# Editing a minibinder against Plabr_0158

The target is the UPF0102 protein Plabr_0158 from Planctomycetota.

Target sequence: MAPRWLRWPFGLLRPESSTGARGEKHAARYLRRLGLKIIGRNVHNRFGELDIVACDRDSIIFVEVRTRSSTRRGTPAETIGPAKQRTLSRAALSYLKSHGLLDRPARFDVITIVWDESGQPADFKHIENAFSPGE

Starting binder sequence: MRDAQEAVRRVVQAIVGDESSATLRRLIAEAKAASRAAERELPPEEREAFRDYMDDRFEDVEANVDQ

Folding the sequences together gives this model.
């Protein structure tokens, strides 16, 4: 039988980092303002971690959140490479199966956040439909 | 822990299914009760992390109740 902690109601594991937690909470608030319903955050399963799980009337939307401080060069990557896409897709499909949602259309979005020196968002982008699980 | 997993599954399905606020409140209350029971069965060192994780998740789903 699998260890009990692998089967926490929303998936297990580590406490989120303070930096990741800030970005994910900001993204979740933004998604709610768009009218999306947040049904999961920091969902851990045996295949990986899903940052935010949201839904609209028809679809399940998995949101990957990427952050960077403005004191570093460059912007957060807006695209997700093939290996990461496979990992996220396996995690997403496992989530859909465990919640009885396999019959719903699903997609991945990306949110990128750049924090200024005061800790406020200096730049914010939402890339809809970056890829779909199972493609 | 299975009771908490199933109770959370019902909450998620009810949100996706656009169930009434009354239904959501009832299911969330049931999931919270199951979560507290599950917490008591965890090793002491895991309890705070589990409670914090579940409290944050319940805040997220409770925001959906009056939409």
């Amino acid at each position: 039988m699998a260890p009990r902690w692998l089967r926490w109601p929303f998936g297990l594991l580590r406490p989120e980092s303070s930096t990741g937690a800030r970005g994910e909470k900001h993204a979740a608030r933004y998604l709610r303002r768009l009218g999306l319903k947040i049904i999961g955050r920091n969902v851990h399963n045996r295949f990986g971690e899903l940052d935010i799980v949201a839904c609209d009337r028809d679809s399940i939307i998995f949101v990957e959140v990427r952050t960077r401080s403005s004191t570093r060069r460059g912007t957060p990557a807006e695209t997700i490479g093939p290996a990461k896409q496979r990992t996220l897709s396996r995690a997403a499909l496992s989530y859909l199966k465990s919640h009885g949602l396999l019959d719903r259309p699903a997609r991945f979005d990306v949110i990128t956040i750049v924090w200024d020196e005061s800790g406020q968002p200096a730049d914010f982008k939402h890339i809809e439909n970056a890829f779909s699980p199972g493609e | 822990m299975r009771d908490a997993q199933e109770a959370v599954r019902r909450v998620v399905q009810a949100i996706v299914g656009d169930e009434s606020s009354a239904t959501l409140r009832r299911l969330i209350a049931e999931a919270k009760a199951a979560s507290r029971a599950a917490e008591r069965e965890l090793p002491p060192e895991e309890r705070e992390a589990f409670r914090d994780y579940m409290d944050d998740r319940f805040e997220d789903v409770e925001a959906n109740v009056d939409q």

Every structure and binding outcome here comes from computation rather than laboratory measurement.

## Round 1: R9K and E46Q

What happens when the starting binder, our first template, takes R9K in helix 1 and E46Q in helix 3?

Prediction: Predicted affinity increases, and this variant becomes the template. K9 still rests against target H99 but loses arginine's hydrogen bond to the target S98 backbone. Q46 meets target F10, whereas E46 only grazed target W5 and W8. A neutral side chain may suit this aromatic loop better, though the pose shifts and neither edit is isolated.

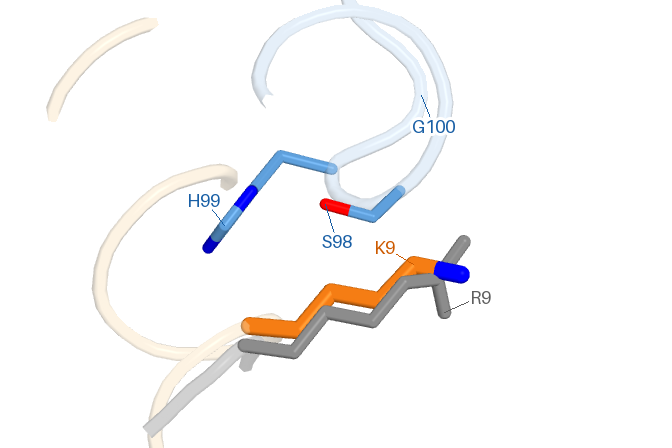
R9K is shown near target S98, H99 and G100, with the old side chain gray, the new one orange and target residues blue. These views use one predicted model apiece and draw its polar contacts as dashes; the text follows the consensus of the predictions, so the two can differ.

## Round 2: D18S, E45D, M54I and D60G

How does the loop edit D18S fare alongside E45D, M54I and D60G in helix 3?

Prediction: The result is a large predicted loss. S18 gives up a salt bridge to target K37, and G60 gives up those to target R32 and R41. Binder positions 45 and 54 make little contact either way, so removing acids from a basic surface is the likely cause.

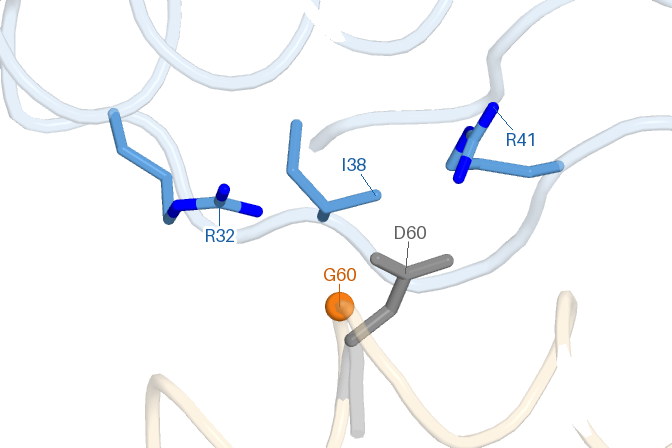
D60G is shown with target R32, I38 and R41.

## Round 3: V12N, V16G, F50V and N64Y

What follows from V12N and V16G in helix 1, with F50V and N64Y in helix 3?

Prediction: Predicted affinity is far lower, and the variant cannot be placed reliably. In the template, V12 lies against target I39 and H99, while V16 nestles among target C55, I60, L101 and R104. Asparagine and glycine plausibly weaken this largely nonpolar contact, though the other edits may contribute.

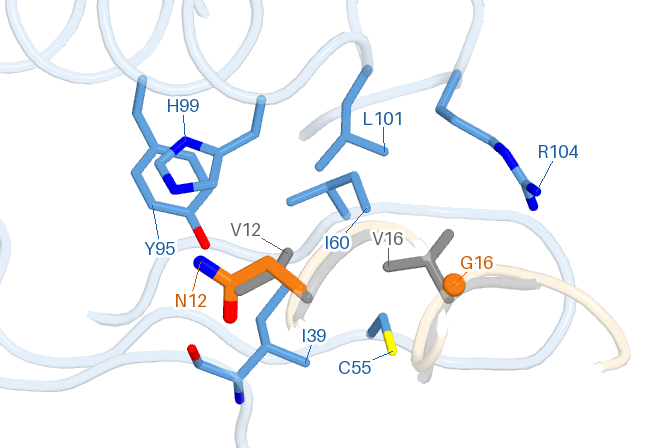
V12N and V16G are overlaid on the template's pose near target I39, C55, I60, H99 and L101.

## Round 4: F50V, M54R and V61D

Does changing helix 3 with F50V, M54R and V61D make a difference?

Prediction: Predicted binding is essentially unchanged, so the template stays. In a shifted pose, V50 reaches target W8 and L13, and R54 reaches target F10, where neither predecessor had lasting contact. D61 loses valine's faint touch on target I38 and I39. New contacts need not bring a net benefit.

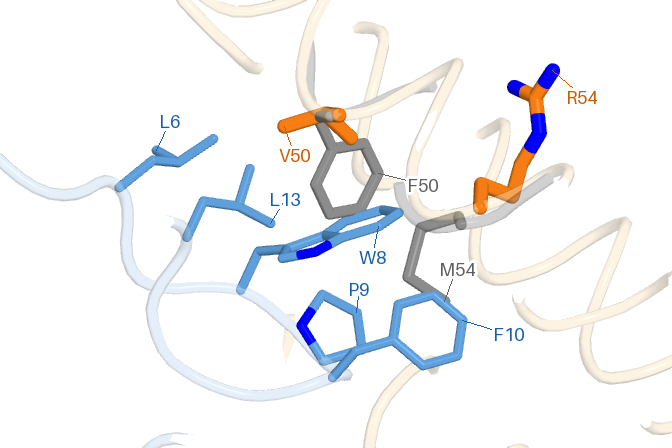
F50V and M54R appear with target W8, F10 and L13.

## Round 5: R57E and N64D

What do the acidic edits R57E and N64D do in helix 3?

Prediction: Predicted affinity decreases sharply. Binder R57 lay against target R41 despite their like charges, and E57 only skims it. D64 keeps asparagine's contacts with target K37 and I38, while binder Y53 loses its hydrogen bond to the target N42 backbone. These changes do not fully explain so large a drop.

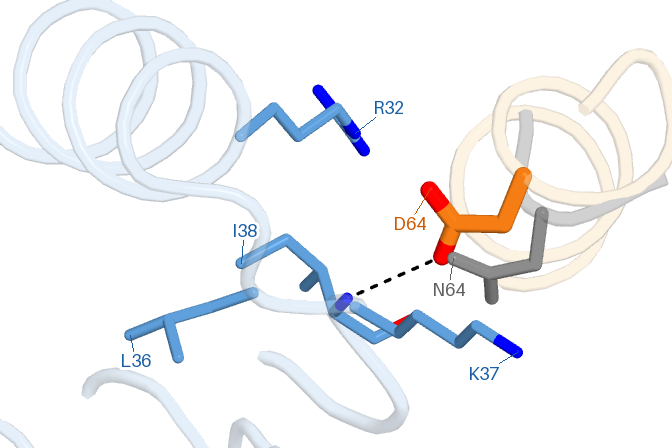
N64D is shown beside target R32, L36, K37 and I38.

## Round 6: K9R and V16A

Where do K9R and V16A, both in helix 1, take the design?

Prediction: Predicted binding is reduced. R9 regains its hydrogen bond to the target S98 backbone. A16 bonds through its backbone to target R104 but loses valine's contacts with target C55, I60 and L101. Alanine is probably too small for this patch, although undoing R9K could also matter.

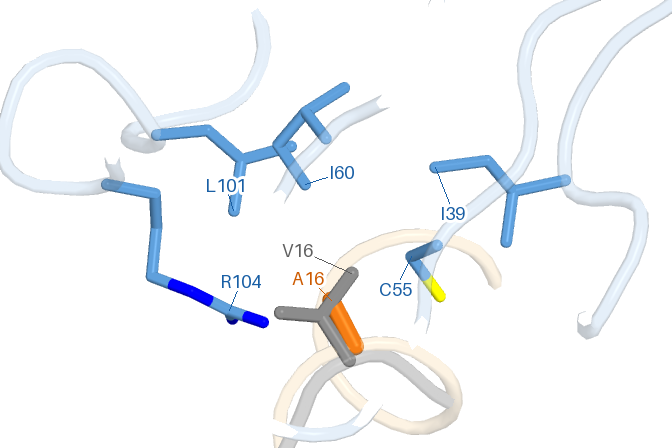
V16A is shown among target C55, I60, L101 and R104.

## Round 7: V12F, V16A, Y53E and R57N

What if V12F and V16A in helix 1 accompany Y53E and R57N in helix 3?

Prediction: A large predicted loss follows, with no trustworthy pose. Besides changing valines that face nonpolar target residues, the variant replaces Y53, which touched target W8 and bonded to the target N42 backbone, and binder R57, which met target R41. No single edit can be blamed.

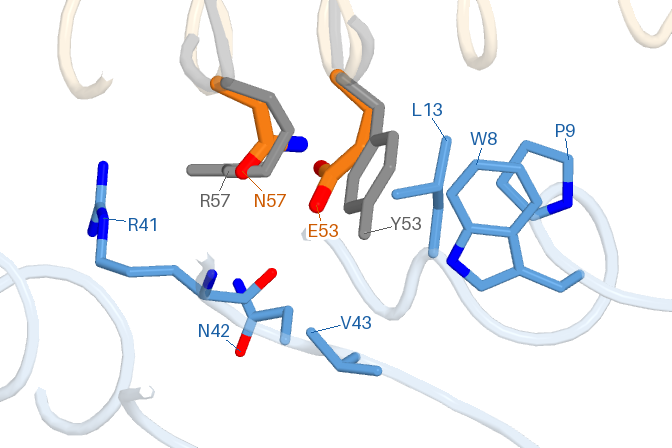
Y53E and R57N are overlaid on the template's pose near target W8, R41 and N42.

## Round 8: Q13L and Y53I

How do the aliphatic edits Q13L in helix 1 and Y53I in helix 3 perform?

Prediction: Predicted affinity is lower. Q13 and Y53 hydrogen-bonded to the target backbone at H99 and N42, respectively, which their replacements' side chains cannot do. In a shifted pose, binder L13 meets target L101, and I53 meets target L13 and R14. This new packing apparently fails to compensate.

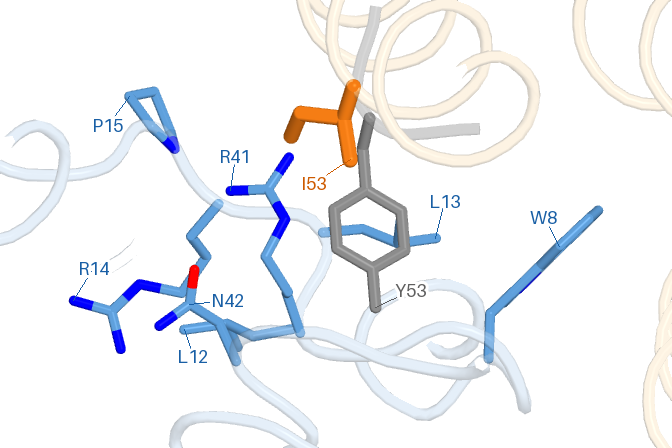
Y53I appears with target W8, L13, R14 and N42.

## Round 9: P43W, D60S and A63S

What comes of P43W in a loop, plus D60S and A63S in helix 3?

Prediction: Predicted affinity decreases. W43 loses proline's contact with target L6, while S63 stays against target R32 as alanine did. S60 still touches target R41, but the salt bridges to both arginines disappear and the pose shifts. As in round 2, the missing charge is a plausible cause.

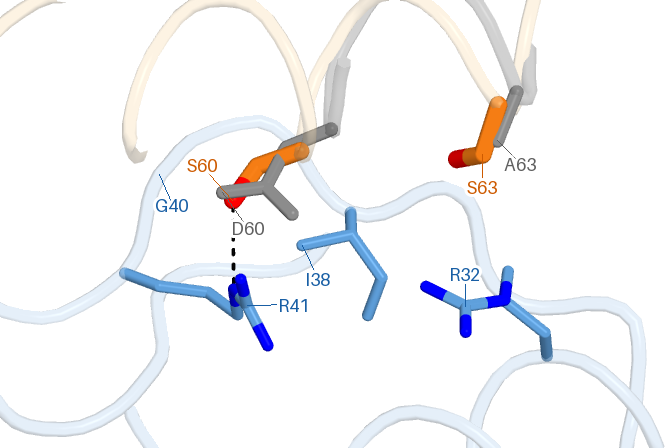
D60S and A63S are shown with target R32, I38 and R41.

## Round 10: V16A, F50N and D56F

How does V16A behave in company with F50N and D56F in helix 3?

Prediction: Predicted binding is greatly reduced. A16 again trades valine's nonpolar contacts for a backbone hydrogen bond to target R104. F56 leans on target R41, which D56 only brushed, while binder R57 loses that contact as the pose shifts. Position 50 remains disengaged. V16A is a recurring suspect but may not explain the whole drop.

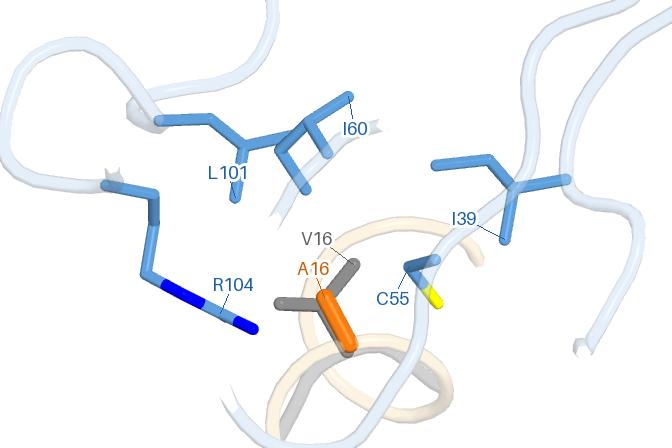
V16A appears beside target I39, C55, I60, L101 and R104.

## Round 11: A49S, D56E and V61Y

What is the effect of A49S, D56E and V61Y along helix 3?

Prediction: This is a predicted gain, and all three edits enter the template. Y61 settles against target I39, which valine scarcely reached. S49 and E56, like their predecessors, only graze target L13 and R41, respectively. Binder V16 also gains contact with target I39. Better coverage of that nonpolar strand residue may explain the gain, though V61Y is not tested alone.

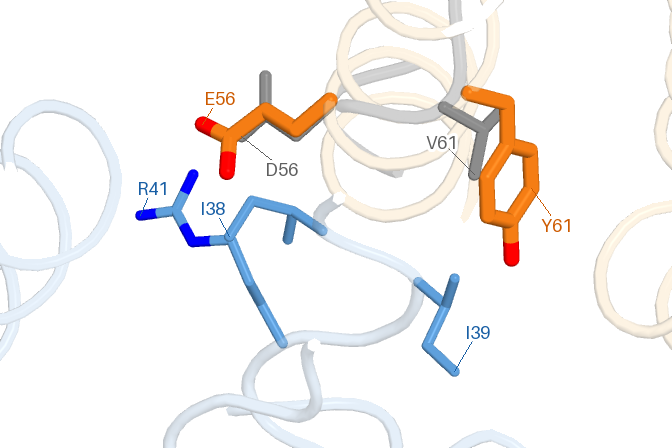
V61Y and D56E are shown with target I38, I39 and R41.

## Round 12: Q5Y, L42V and Y53D

How does this template respond to Q5Y in helix 1, L42V in a loop and Y53D in helix 3?

Prediction: Predicted affinity is lower. Y5, unlike Q5, touches target P9 and bonds to the target S98 backbone, while binder position 42 stays uninvolved. D53 loses tyrosine's hydrogen bonds to the target backbone at R41 and N42, probably because aspartate lacks the reach.

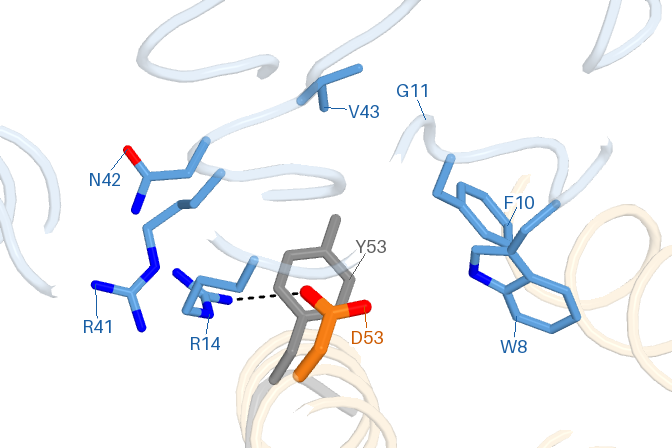
Y53D is shown near target W8, R14, R41 and N42.

## Round 13: V12A, R57E and D60T

What happens with V12A in helix 1 and R57E and D60T in helix 3?

Prediction: The combination gives a predicted loss. A12 keeps contact with target H99 but not I39, and E57 leaves target R41. T60 lies along target I38, I39 and G40 without aspartate's salt bridge to target R32. The pose shifts and binder Y53 loses its hydrogen bonds, so the cost may be shared.

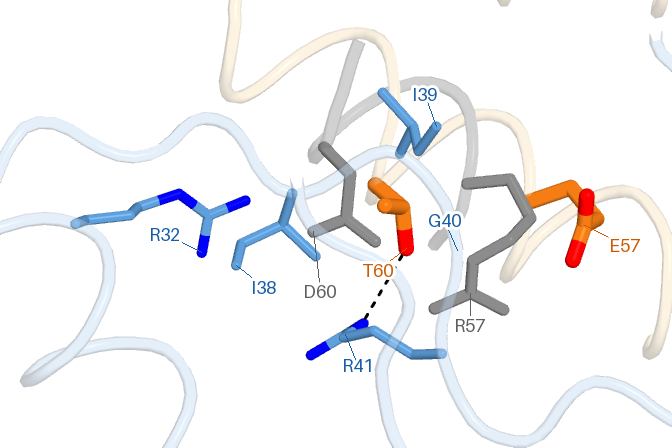
D60T and R57E appear with target R32, I38, I39, G40 and R41.

## Round 14: I15T, R57Q, Y61W and A63E

Where does I15T in helix 1 lead when joined by R57Q, Y61W and A63E in helix 3?

Prediction: Predicted binding is improved, and the variant becomes the template. T15 keeps isoleucine's contacts with target K37 and I39. Q57 replaces a like-charge encounter with a hydrogen bond to the target R41 backbone. W61 still covers target I39 and now bonds to its backbone. E63 forms a salt bridge with target R32, which alanine hardly reached.

Binder D18 and E56 also gain salt bridges, to target R57 and R41, respectively. Better charge matching and backbone bonding plausibly work together, but the credit cannot be divided.

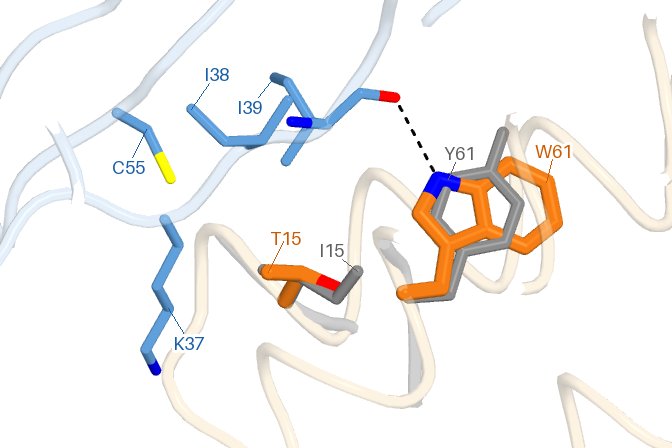
I15T and Y61W are shown with target K37, I38, I39 and C55.

## Round 15: Q5M and E63Y

Do Q5M in helix 1 and E63Y in helix 3 alter the outcome?

Prediction: Predicted affinity stays about level, and the template is kept. M5 touches target W8 instead of P9 and F10. Y63 remains against target R32 without the salt bridge, suggesting that charge at position 63 is dispensable.

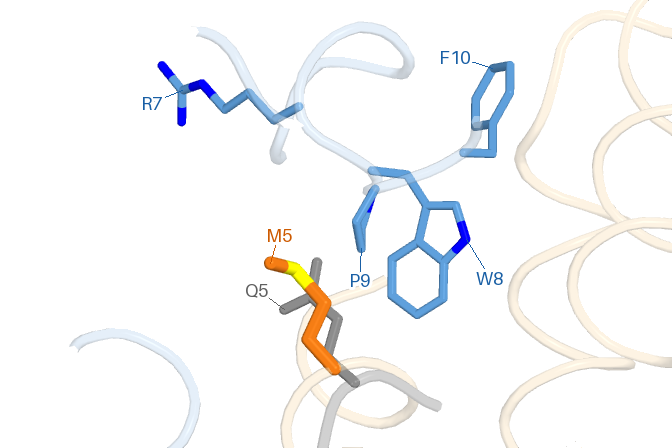
Q5M appears beside target R7, W8, P9 and F10.

## Round 16: A4G, G17N and Q46R

What do A4G and G17N in helix 1 bring, together with Q46R in helix 3?

Prediction: There is no clear predicted gain or loss, so the edits are dropped. G4 brushes target W5, where alanine had no lasting contact. N17 turns a faint touch on target R104 into a hydrogen bond, while R46 loses glutamine's contact with target L12. These effects may be small or may cancel.

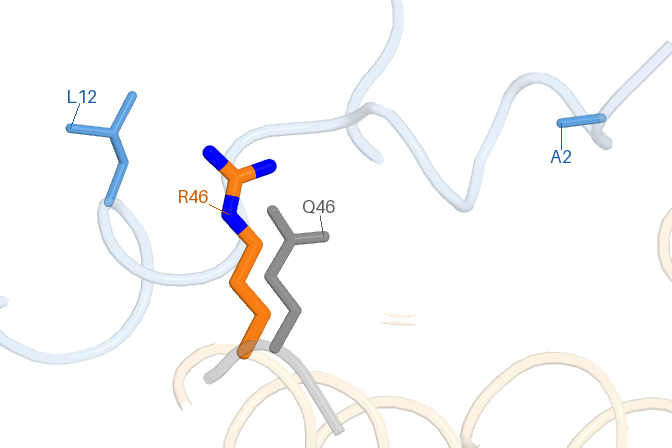
Q46R is shown with target A2 and L12.

## Round 17: A4N, Q13L and F50M

How do A4N and Q13L in helix 1 combine with F50M in helix 3?

Prediction: Predicted binding is roughly unchanged, and the template stands. N4 gains contact with target F10, while M50 loses it but keeps target W8. Binder L13 again exchanges a hydrogen bond to target H99 for contact with target L101. Its tolerance here hints that Y53I was the costlier edit in round 8.

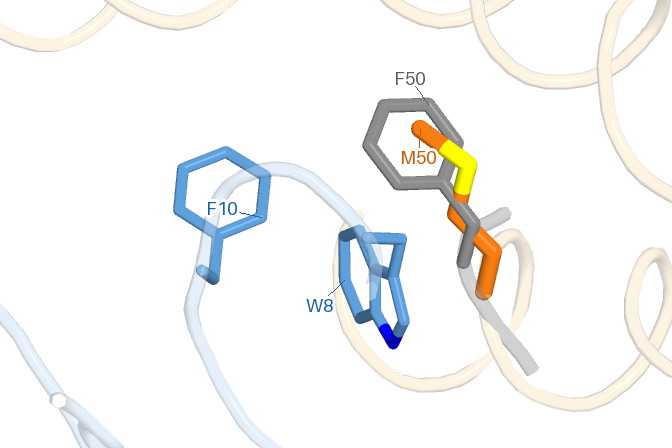
F50M is shown beside target W8 and F10.

## Round 18: Q13I, E56Q, D60N and E63Q

What if Q13I in helix 1 accompanies the acid-to-amide edits E56Q, D60N and E63Q in helix 3?

Prediction: Predicted affinity decreases. I13 touches target H99 without glutamine's hydrogen bond. Q56 hydrogen-bonds to target E16 and N42, and Q63 to target R32, but helix 3 loses its salt bridges to target R32 and R41. Because the amides roughly preserve shape, lost charge is the likely explanation.

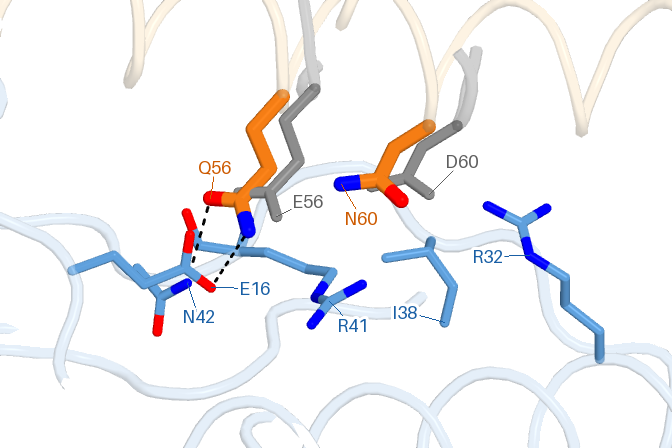
D60N and E56Q appear with target E16, R32, I38, R41 and N42.

## The final design

The best design is the round 14 template: MRDAQEAVKRVVQATVGDESSATLRRLIAEAKAASRAAERELPPEQRESFRDYMDEQFEDWEENVDQ

It carries R9K, I15T, E46Q, A49S, D56E, R57Q, V61W (by way of tyrosine) and A63E. Its predicted affinity is far higher than the starting binder's, and its interface is modelled with confidence.

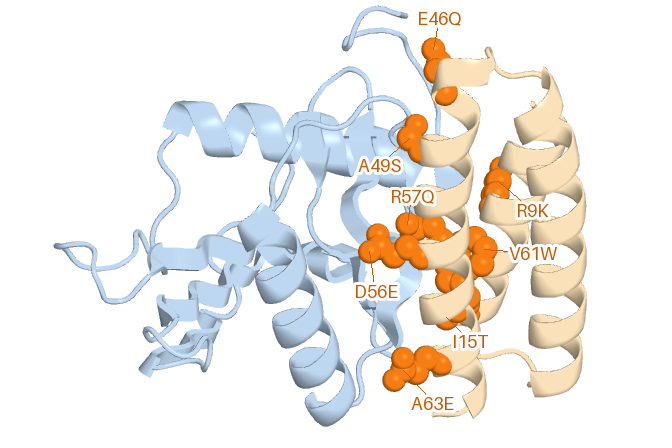
The final complex shows the target in pale blue and the binder in pale orange, with side chains that differ from the start as orange spheres.

## What this target wants from a binder

Because edits always come in groups, preferences at single positions are inferences. In binder helix 1, the predictions favor valine at 12, against target I39 and H99, and at 16, against target C55, I60 and L101.

In helix 3, they favor aspartate at 60, between target R32 and R41, supported by glutamate at 56. In the loop after helix 1, binder D18 similarly pairs with target K37 and R57. Along the target strand, the favored side chains can hydrogen-bond to exposed backbone: binder Q57 to target R41, binder N64 to target I38, and binder W61 to target I39, which its large ring also covers. Tyrosine at 53 is favored beside target N42. Binder positions 4, 5, 50 and 63 appear more forgiving.

The predictions argue against shrinking V16, neutralizing D60, or replacing V12 or Y53, since every variant doing so shows a predicted loss. They also discourage adding acids indiscriminately to face this basic surface: both variants with glutamate at binder position 57 have lower predicted affinity.